Target, a lipocalin family protein from Nitrospirota: MLKTLTMGVFCLMLGACSSVEPAGQLPTALSVDLSRYSGIWHEIARLPMWGQRNCVRSTAEYRLLDSGKVAVRNACTTSTGEEISIEGVATVVDPEHRAKLNVVFDQWAAKLVALLTSSEQGNYWILRVDPDYRLAIVGTPDRDYLWILARTPSIDEASYQDMVSFTQRLGFQTEHLIRAPVSAD

Starting nanobody (VHH): QVQLQESGGGLVQAGGSLRLSCAASGRFFDTNIQGWFRKAPGKEREFVAAISLSRGKVYYADSVKGRFAFSRDNAKNTVYLQMNSLKPEDTAVYYCVAIGMDPNQAFFAGAYFYWGQGTQVTVSS

Here is the predicted structure of the unmutated complex.
Amino acid sequence: MLKTLTMGVFCLMLGACSSVEPAGQLPTALSVDLSRYSGIWHEIARLPMWGQRNCVRSTAEYRLLDSGKVAVRNACTTSTGEEISIEGVATVVDPEHRAKLNVVFDQWAAKLVALLTSSEQGNYWILRVDPDYRLAIVGTPDRDYLWILARTPSIDEASYQDMVSFTQRLGFQTEHLIRAPVSAD
Amino acid sequence: QVQLQESGGGLVQAGGSLRLSCAASGRFFDTNIQGWFRKAPGKEREFVAAISLSRGKVYYADSVKGRFAFSRDNAKNTVYLQMNSLKPEDTAVYYCVAIGMDPNQAFFAGAYFYWGQGTQVTVSS
């Protein structure tokens, strides 16, 4: 929904175009290779979300399709040991950077909500992805939801604290982060 | 906590009309959608009509489009379903519903439903 023409003109007047954001806008990764982003990601931590309220560990699996869309299969293990999963499709909404996607899950209730609400900016913003594509941070534009992701089920404490500090500087409520358990064994 | 109470059901001949009402009370915690579902014997609950509170637009299931009219009275906190040109296949228990969900469903989708008790609509031939 952003007025990019106005921002572009304002950016030229300030002399630092690539670093100037409108007030309150959440910056994202500058460029994402979605083929390298594909595969399995483990949730290291997240902000509270009703849809994951019963999840003790979660994963996301992404596959870049020939259409340029991304197939999504996310799963979690509940406190009773049950595995639940959901499938959907993500569509790129910022083709120049490929850091903003709109995820719609393949459930009639989720499709009804997507139809009834606006999502022109996308609901899945890649805020950071490391150069080797082993660590990532995903958030929502309103900063109400956040996921810290890794290729492994756990990461070292220094890496975790670096990612938390990054999101705190972006204005996320990191004091409410829910960390995945260290080990399933 | 939302409490929903339906009224206006009954028995009607095919081609007839009924108007359902649903009075809501309590707090709408993160509720974005109000509407109607129905359940016929041996079938799953099916969507009938709903409004998005954020957009104000009403959506209808294809099976009822043009025959049913959804409306809302904000002052009375009441939604209505005007059902015209009723058919025997419209026979069902009709439920008023309020749907709450996360505003953004980027990683998992989940919706919770506040259901009324239901009102029986029977359409005879």

Numbering is sequential along each chain, with no antibody scheme. The target's site combines strands (including Asn74, Tyr124 and Trp147), a loop from Met49 to Gln52, and a greasy helical stretch from Trp108 to Thr117. The binder's CDR3 reaches all three, while CDR1, CDR2 and the framework lie against the helical stretch.

All structures and binding outcomes here are computational estimates, not measurements. Mutations are in the binder, and each candidate is compared with its parent, the best design so far.

## Candidate 1

A106F and A109F in CDR3 decrease predicted affinity. In the parent, these alanines touch the target's Asn123, Tyr124 and Trp147, and its Phe105, respectively. The candidate has no reliable pose, so crowding by the added rings is only an inference.

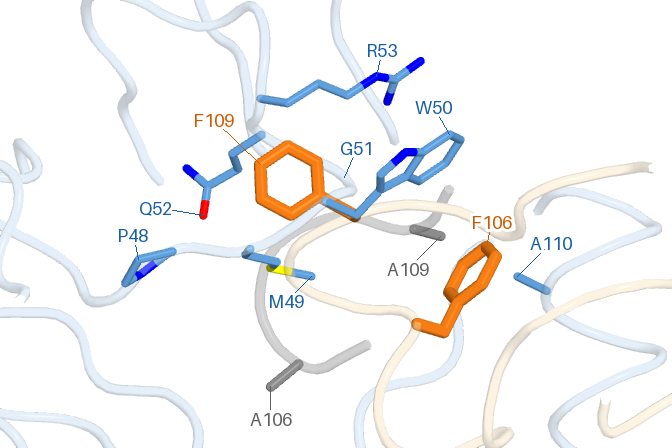
A106F and A109F overlaid on the parent's pose near target Met49, Trp50 and Ala110, with old side chains gray, new ones orange and target residues blue. Here and below, any dashes link polar atoms that lie close in one sampled model; a bond that most other predictions lack is treated as absent in the text.

## Candidate 2

With M101V, P103Q, A111L and F113V in CDR3, predicted affinity increases. Binder Gln103 reaches target Met49 and Tyr145, where proline only grazed the tyrosine. Binder Leu111 covers target Ala109 and Ala110, whereas alanine merely brushed target Trp50. The new valines at 101 and 113 keep hold of target Val113 and Trp108, respectively. The longer side chains plausibly fill unused space, though no mutation is isolated. This becomes the parent.

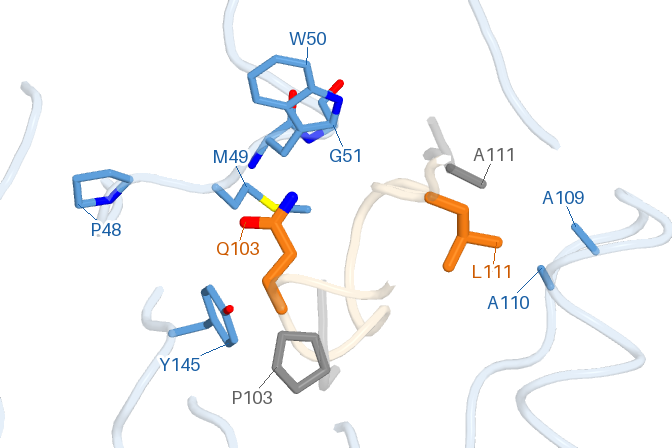
A111L and P103Q beside target Met49, Ala109, Ala110 and Tyr145.

## Candidate 3

F108Y and V113M are predicted to weaken binding greatly. Binder Phe108 had nestled among target Gln52, Asn74, Cys76, Ile84 and Ile86, and binder Val113 against target Trp108. Burying a hydroxyl could be costly, but without a dependable pose neither mutation can be singled out.

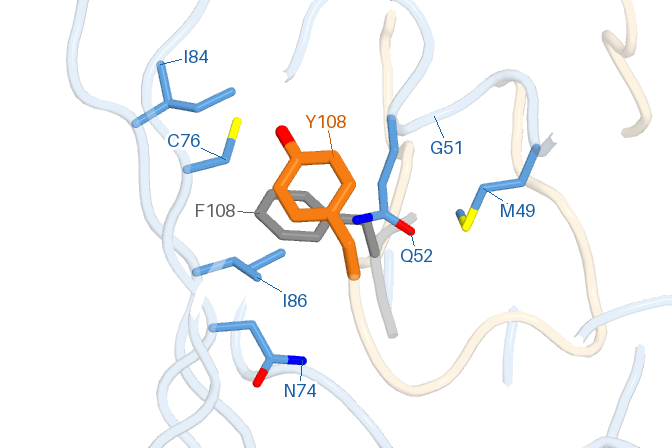
F108Y among target Gln52, Asn74, Cys76, Ile84 and Ile86.

## Candidate 4

The pair D102Y and A109V ranks far higher. Binder Val109 settles against target Ile86, Phe105 and Gln107, which alanine only skimmed. Binder Tyr102 stays on target Trp50 but loses aspartate's backbone hydrogen bond to target Tyr145, while binder Gln103 gains a bond to the target's Gly51 backbone. Fuller hydrophobic packing and removal of a charge beside tryptophan may both contribute. Both mutations carry forward.

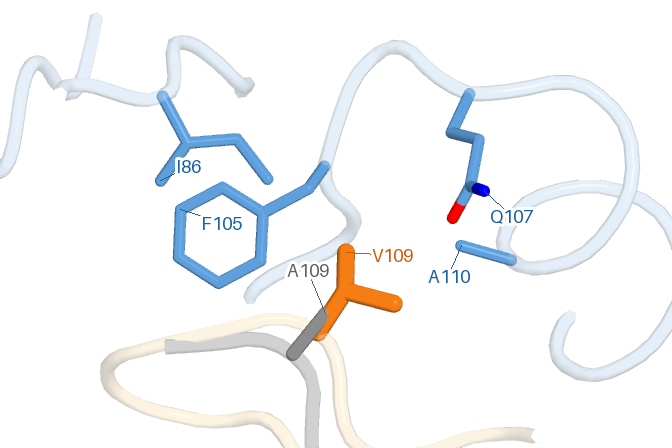
A109V next to target Ile86, Phe105 and Gln107.

## Candidate 5

S52R, V101L, A106N and F108V are predicted to be highly damaging, and no credible pose emerges. The first three enlarge residues touching target Leu116, Val113 and Trp147, respectively, while the last removes a ring from target Ile86. Either crowding or lost packing could be responsible.

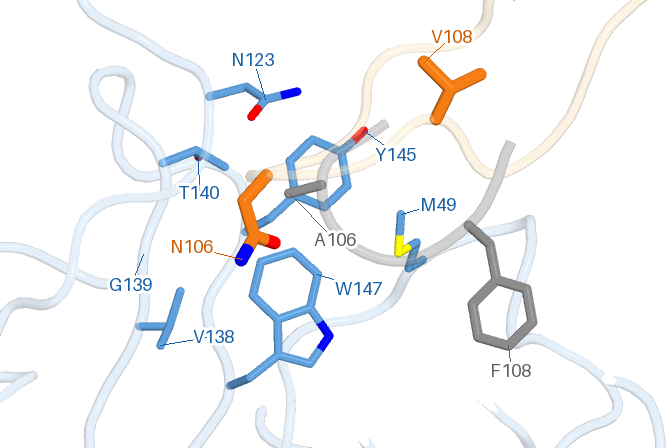
A106N and F108V overlaid on the parent's pose near target Met49, Asn123 and Trp147.

## Candidate 6

Together, K57W, Y102M and A106P are predicted to strengthen binding. Binder Pro106 keeps alanine's neighbours and adds target Val103, Thr140 and a backbone hydrogen bond to target Asn74. Its compact ring may both fill the pocket and steady CDR3. In CDR2, Trp57 stays against target Leu116 but gives up lysine's bond to the target's Leu115 backbone. Binder Met102 takes over on target Trp50, which binder Phe108 now also reaches. The trio passes into the new parent, with individual shares unresolved.

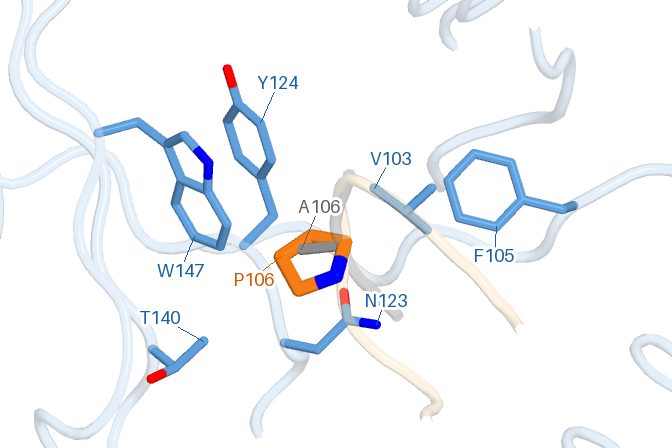
A106P amid target Val103, Asn123, Tyr124, Thr140 and Trp147.

## Candidate 7

Predicted affinity decreases sharply with P106R and F108L. No trustworthy pose remains, but a long, charged arginine seems ill suited to proline's largely hydrophobic pocket. Leucine also replaces the ring that rested on target Met49, Trp50 and Gly51.

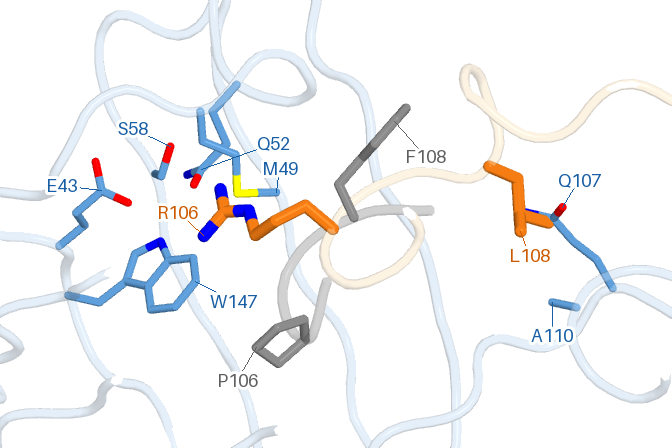
P106R and F108L overlaid on the parent's pose near target Met49, Gln52 and Trp147.

## Candidate 8

The combination I33V, A50P, P106V and L111N ranks far lower and cannot be placed with confidence. It trims a CDR1 contact with the target's helical stretch, puts proline beside target Leu112, removes proline from the strand pocket, and offers target Ala109 and Ala110 a polar amide. Any of these could matter.

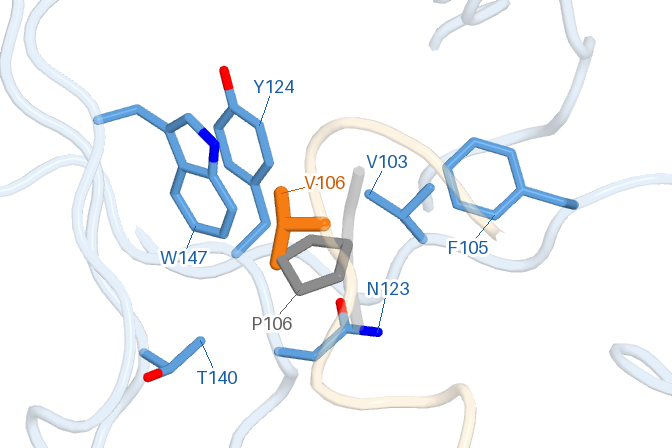
P106V near target Val103, Tyr124 and Trp147.

## Candidate 9

By the score, I33V with F107M and F108M is far inferior. Binder Val33 no longer reaches target Leu112. Binder Met107 keeps target Trp147 but loses Met49 and Tyr124, and binder Met108 leaves target Met49 and Trp50 for Phe105. The backbone bond to target Asn74 passes from binder position 107 to 108, suggesting that the loop sits differently without its rings.

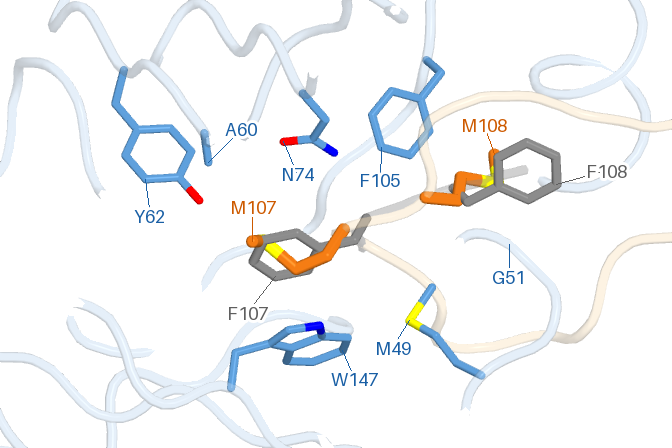
F107M and F108M among target Met49, Gly51, Asn74, Phe105 and Trp147.

## Candidate 10

G100I and F107M leave predicted affinity about the same, and the parent stays. Binder position 100 makes no lasting target contact before or after. Binder Met107 loses target Tyr124 but preserves packing on Met49 and Trp147 and the backbone bond to Asn74, so a flexible hydrophobic chain can apparently stand in for this ring.

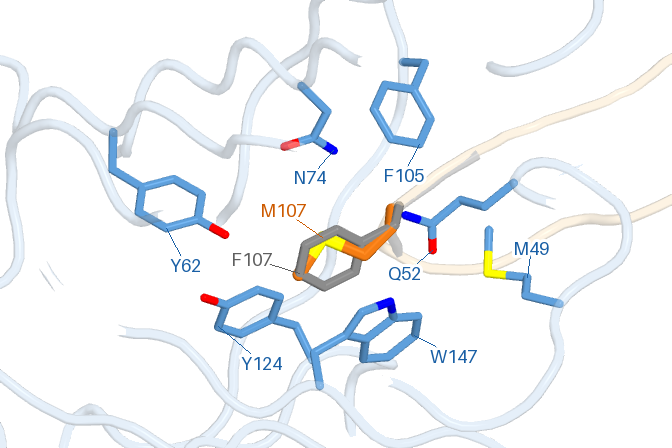
F107M beside target Met49, Asn74, Tyr124 and Trp147.

## Candidate 11

For Y59F and P106L, predicted affinity decreases steeply. Binder Phe59 touches target Leu115 as tyrosine did. Binder Leu106 still occupies the pocket but loses target Thr140 and the backbone bond to target Asn74. That makes the loss of proline the likelier cause, although it is not tested alone.

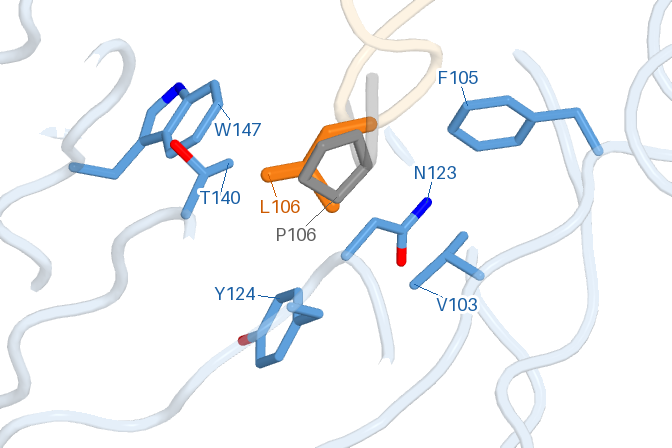
P106L amid target Val103, Tyr124, Thr140 and Trp147.

## Candidate 12

W57K, V58T and F107M are predicted to be tolerated, ranking about level with the parent, which is retained. Binder Lys57 keeps target Leu116 and restores the bond to the target's Leu115 backbone, while position 58, like its predecessor, only grazes target Leu116. Binder Met107 again holds target Met49, Trp147 and Asn74. Tryptophan at binder position 57 therefore looks dispensable.

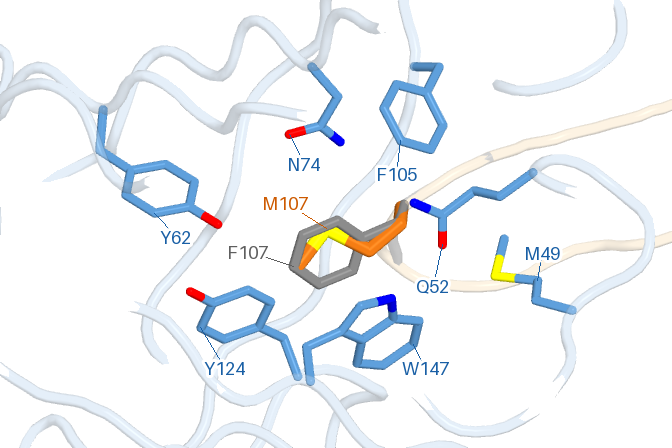
F107M near target Met49, Asn74 and Trp147.

## Candidate 13

A large decrease in predicted affinity follows I33V, M102Y and F108M. Binder positions 33 and 102 keep their partners, but Met108 again abandons target Met49 and Trp50 for Phe105. The pose shifts, and binder Gln103 loses its bond to target Gly51. Losing Phe108 is a plausible cause, though I33V accompanies F108M both times.

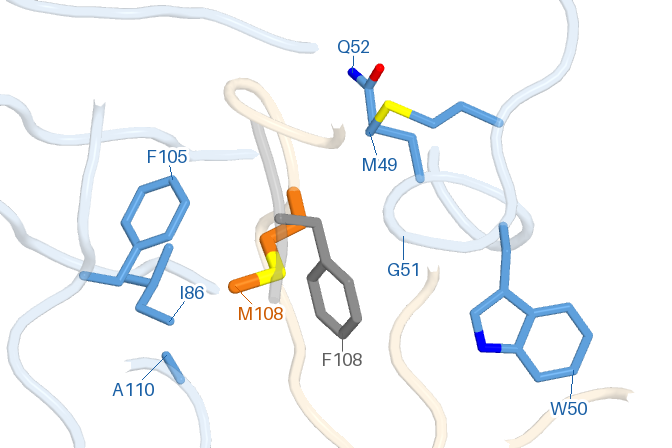
F108M among target Met49, Trp50, Gly51 and Phe105.

## Candidate 14

Q103L with F107M ranks much lower. Binder Gln103 had touched target Met49 and bonded to the Gly51 backbone; leucine has no side-chain donor and only brushes target Tyr145. Binder Met107 and Phe108 also lose target Met49. Since F107M was tolerated in candidates 10 and 12, the evidence points to Q103L, at least in this pairing.

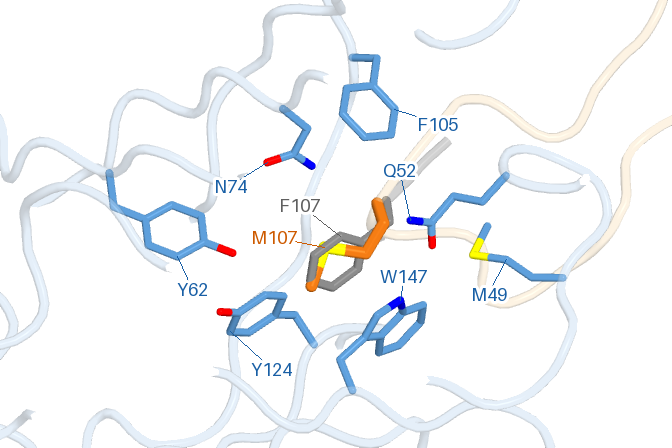
F107M in the vicinity of target Met49, Asn74 and Trp147.

## Candidate 15

Q103G, N104F and F107Q are predicted to weaken binding severely. Glycine forfeits the glutamine's hold on target Met49 and Gly51. Binder Gln107 retains target Asn74 and Trp147 but loses Met49 and Tyr124. Binder Phe104 gains target Asn123, where asparagine scarcely met the target, but this apparently cannot compensate.

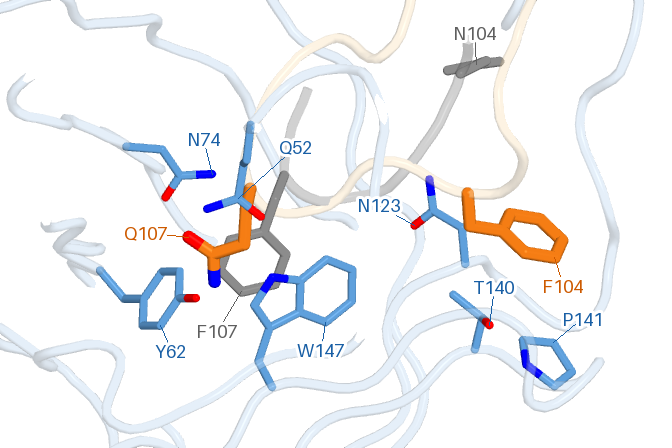
F107Q and N104F near target Asn74, Asn123 and Trp147.

## Candidate 16

The set I33M, Y59M and V101H is much inferior by the score. Binder His101 loses valine's contact with target Val113, Met33 trades target Leu112 for Thr117, and Met59 adds target Leu116 to Leu115. The pose moves, taking binder Phe37 off target Trp108. These side chains may fit the greasy helical surface less snugly.

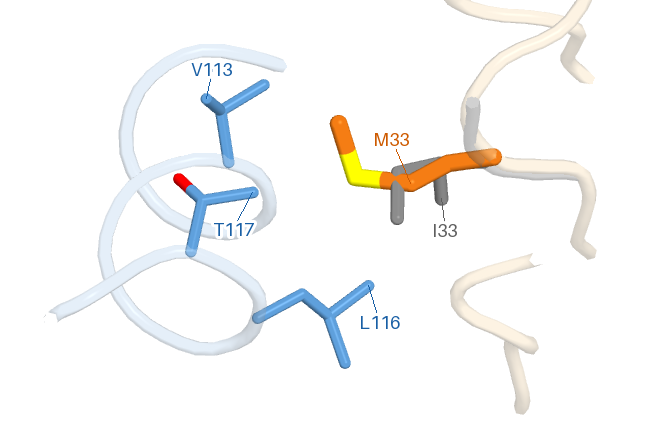
I33M beside target Val113, Leu116 and Thr117, with the parent overlaid on the new pose.

## The final design

Candidate 6 is the best overall, ranking far higher than the start with a confidently predicted interface. It carries K57W, M101V, D102M, P103Q, A106P, A109V, A111L and F113V.

Final sequence: QVQLQESGGGLVQAGGSLRLSCAASGRFFDTNIQGWFRKAPGKEREFVAAISLSRGWVYYADSVKGRFAFSRDNAKNTVYLQMNSLKPEDTAVYYCVAIGVMQNQPFFVGLYVYWGQGTQVTVSS

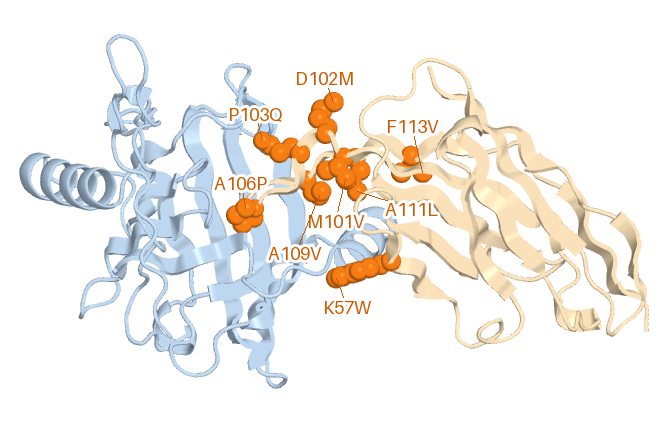
The final complex, with the target pale blue, the binder pale orange and side chains that differ from the start as orange spheres.

## What the target wants

The predictions favor a CDR3 with compact proline at 106, in the target pocket lined by Val103, Tyr124 and Trp147, and backbone bonds to target Asn74. Binder position 107 needs a hydrophobic side chain, either phenylalanine or methionine. Against the target's Met49 to Gly51 loop, they favor hydrogen-bonding glutamine at binder position 103, phenylalanine at 108, and methionine or tyrosine at 102.

Along the target's helical stretch, the favored binder residues are mostly aliphatic: Ile33, Val101, Val109, Leu111 and Val113. Binder position 57 accepts tryptophan or lysine.

The predictions argue against bulky or polar residues at binder position 106, any tested replacement of Phe108, and loss of the Gln103 amide. Because mutations were always combined, these preferences remain inferences.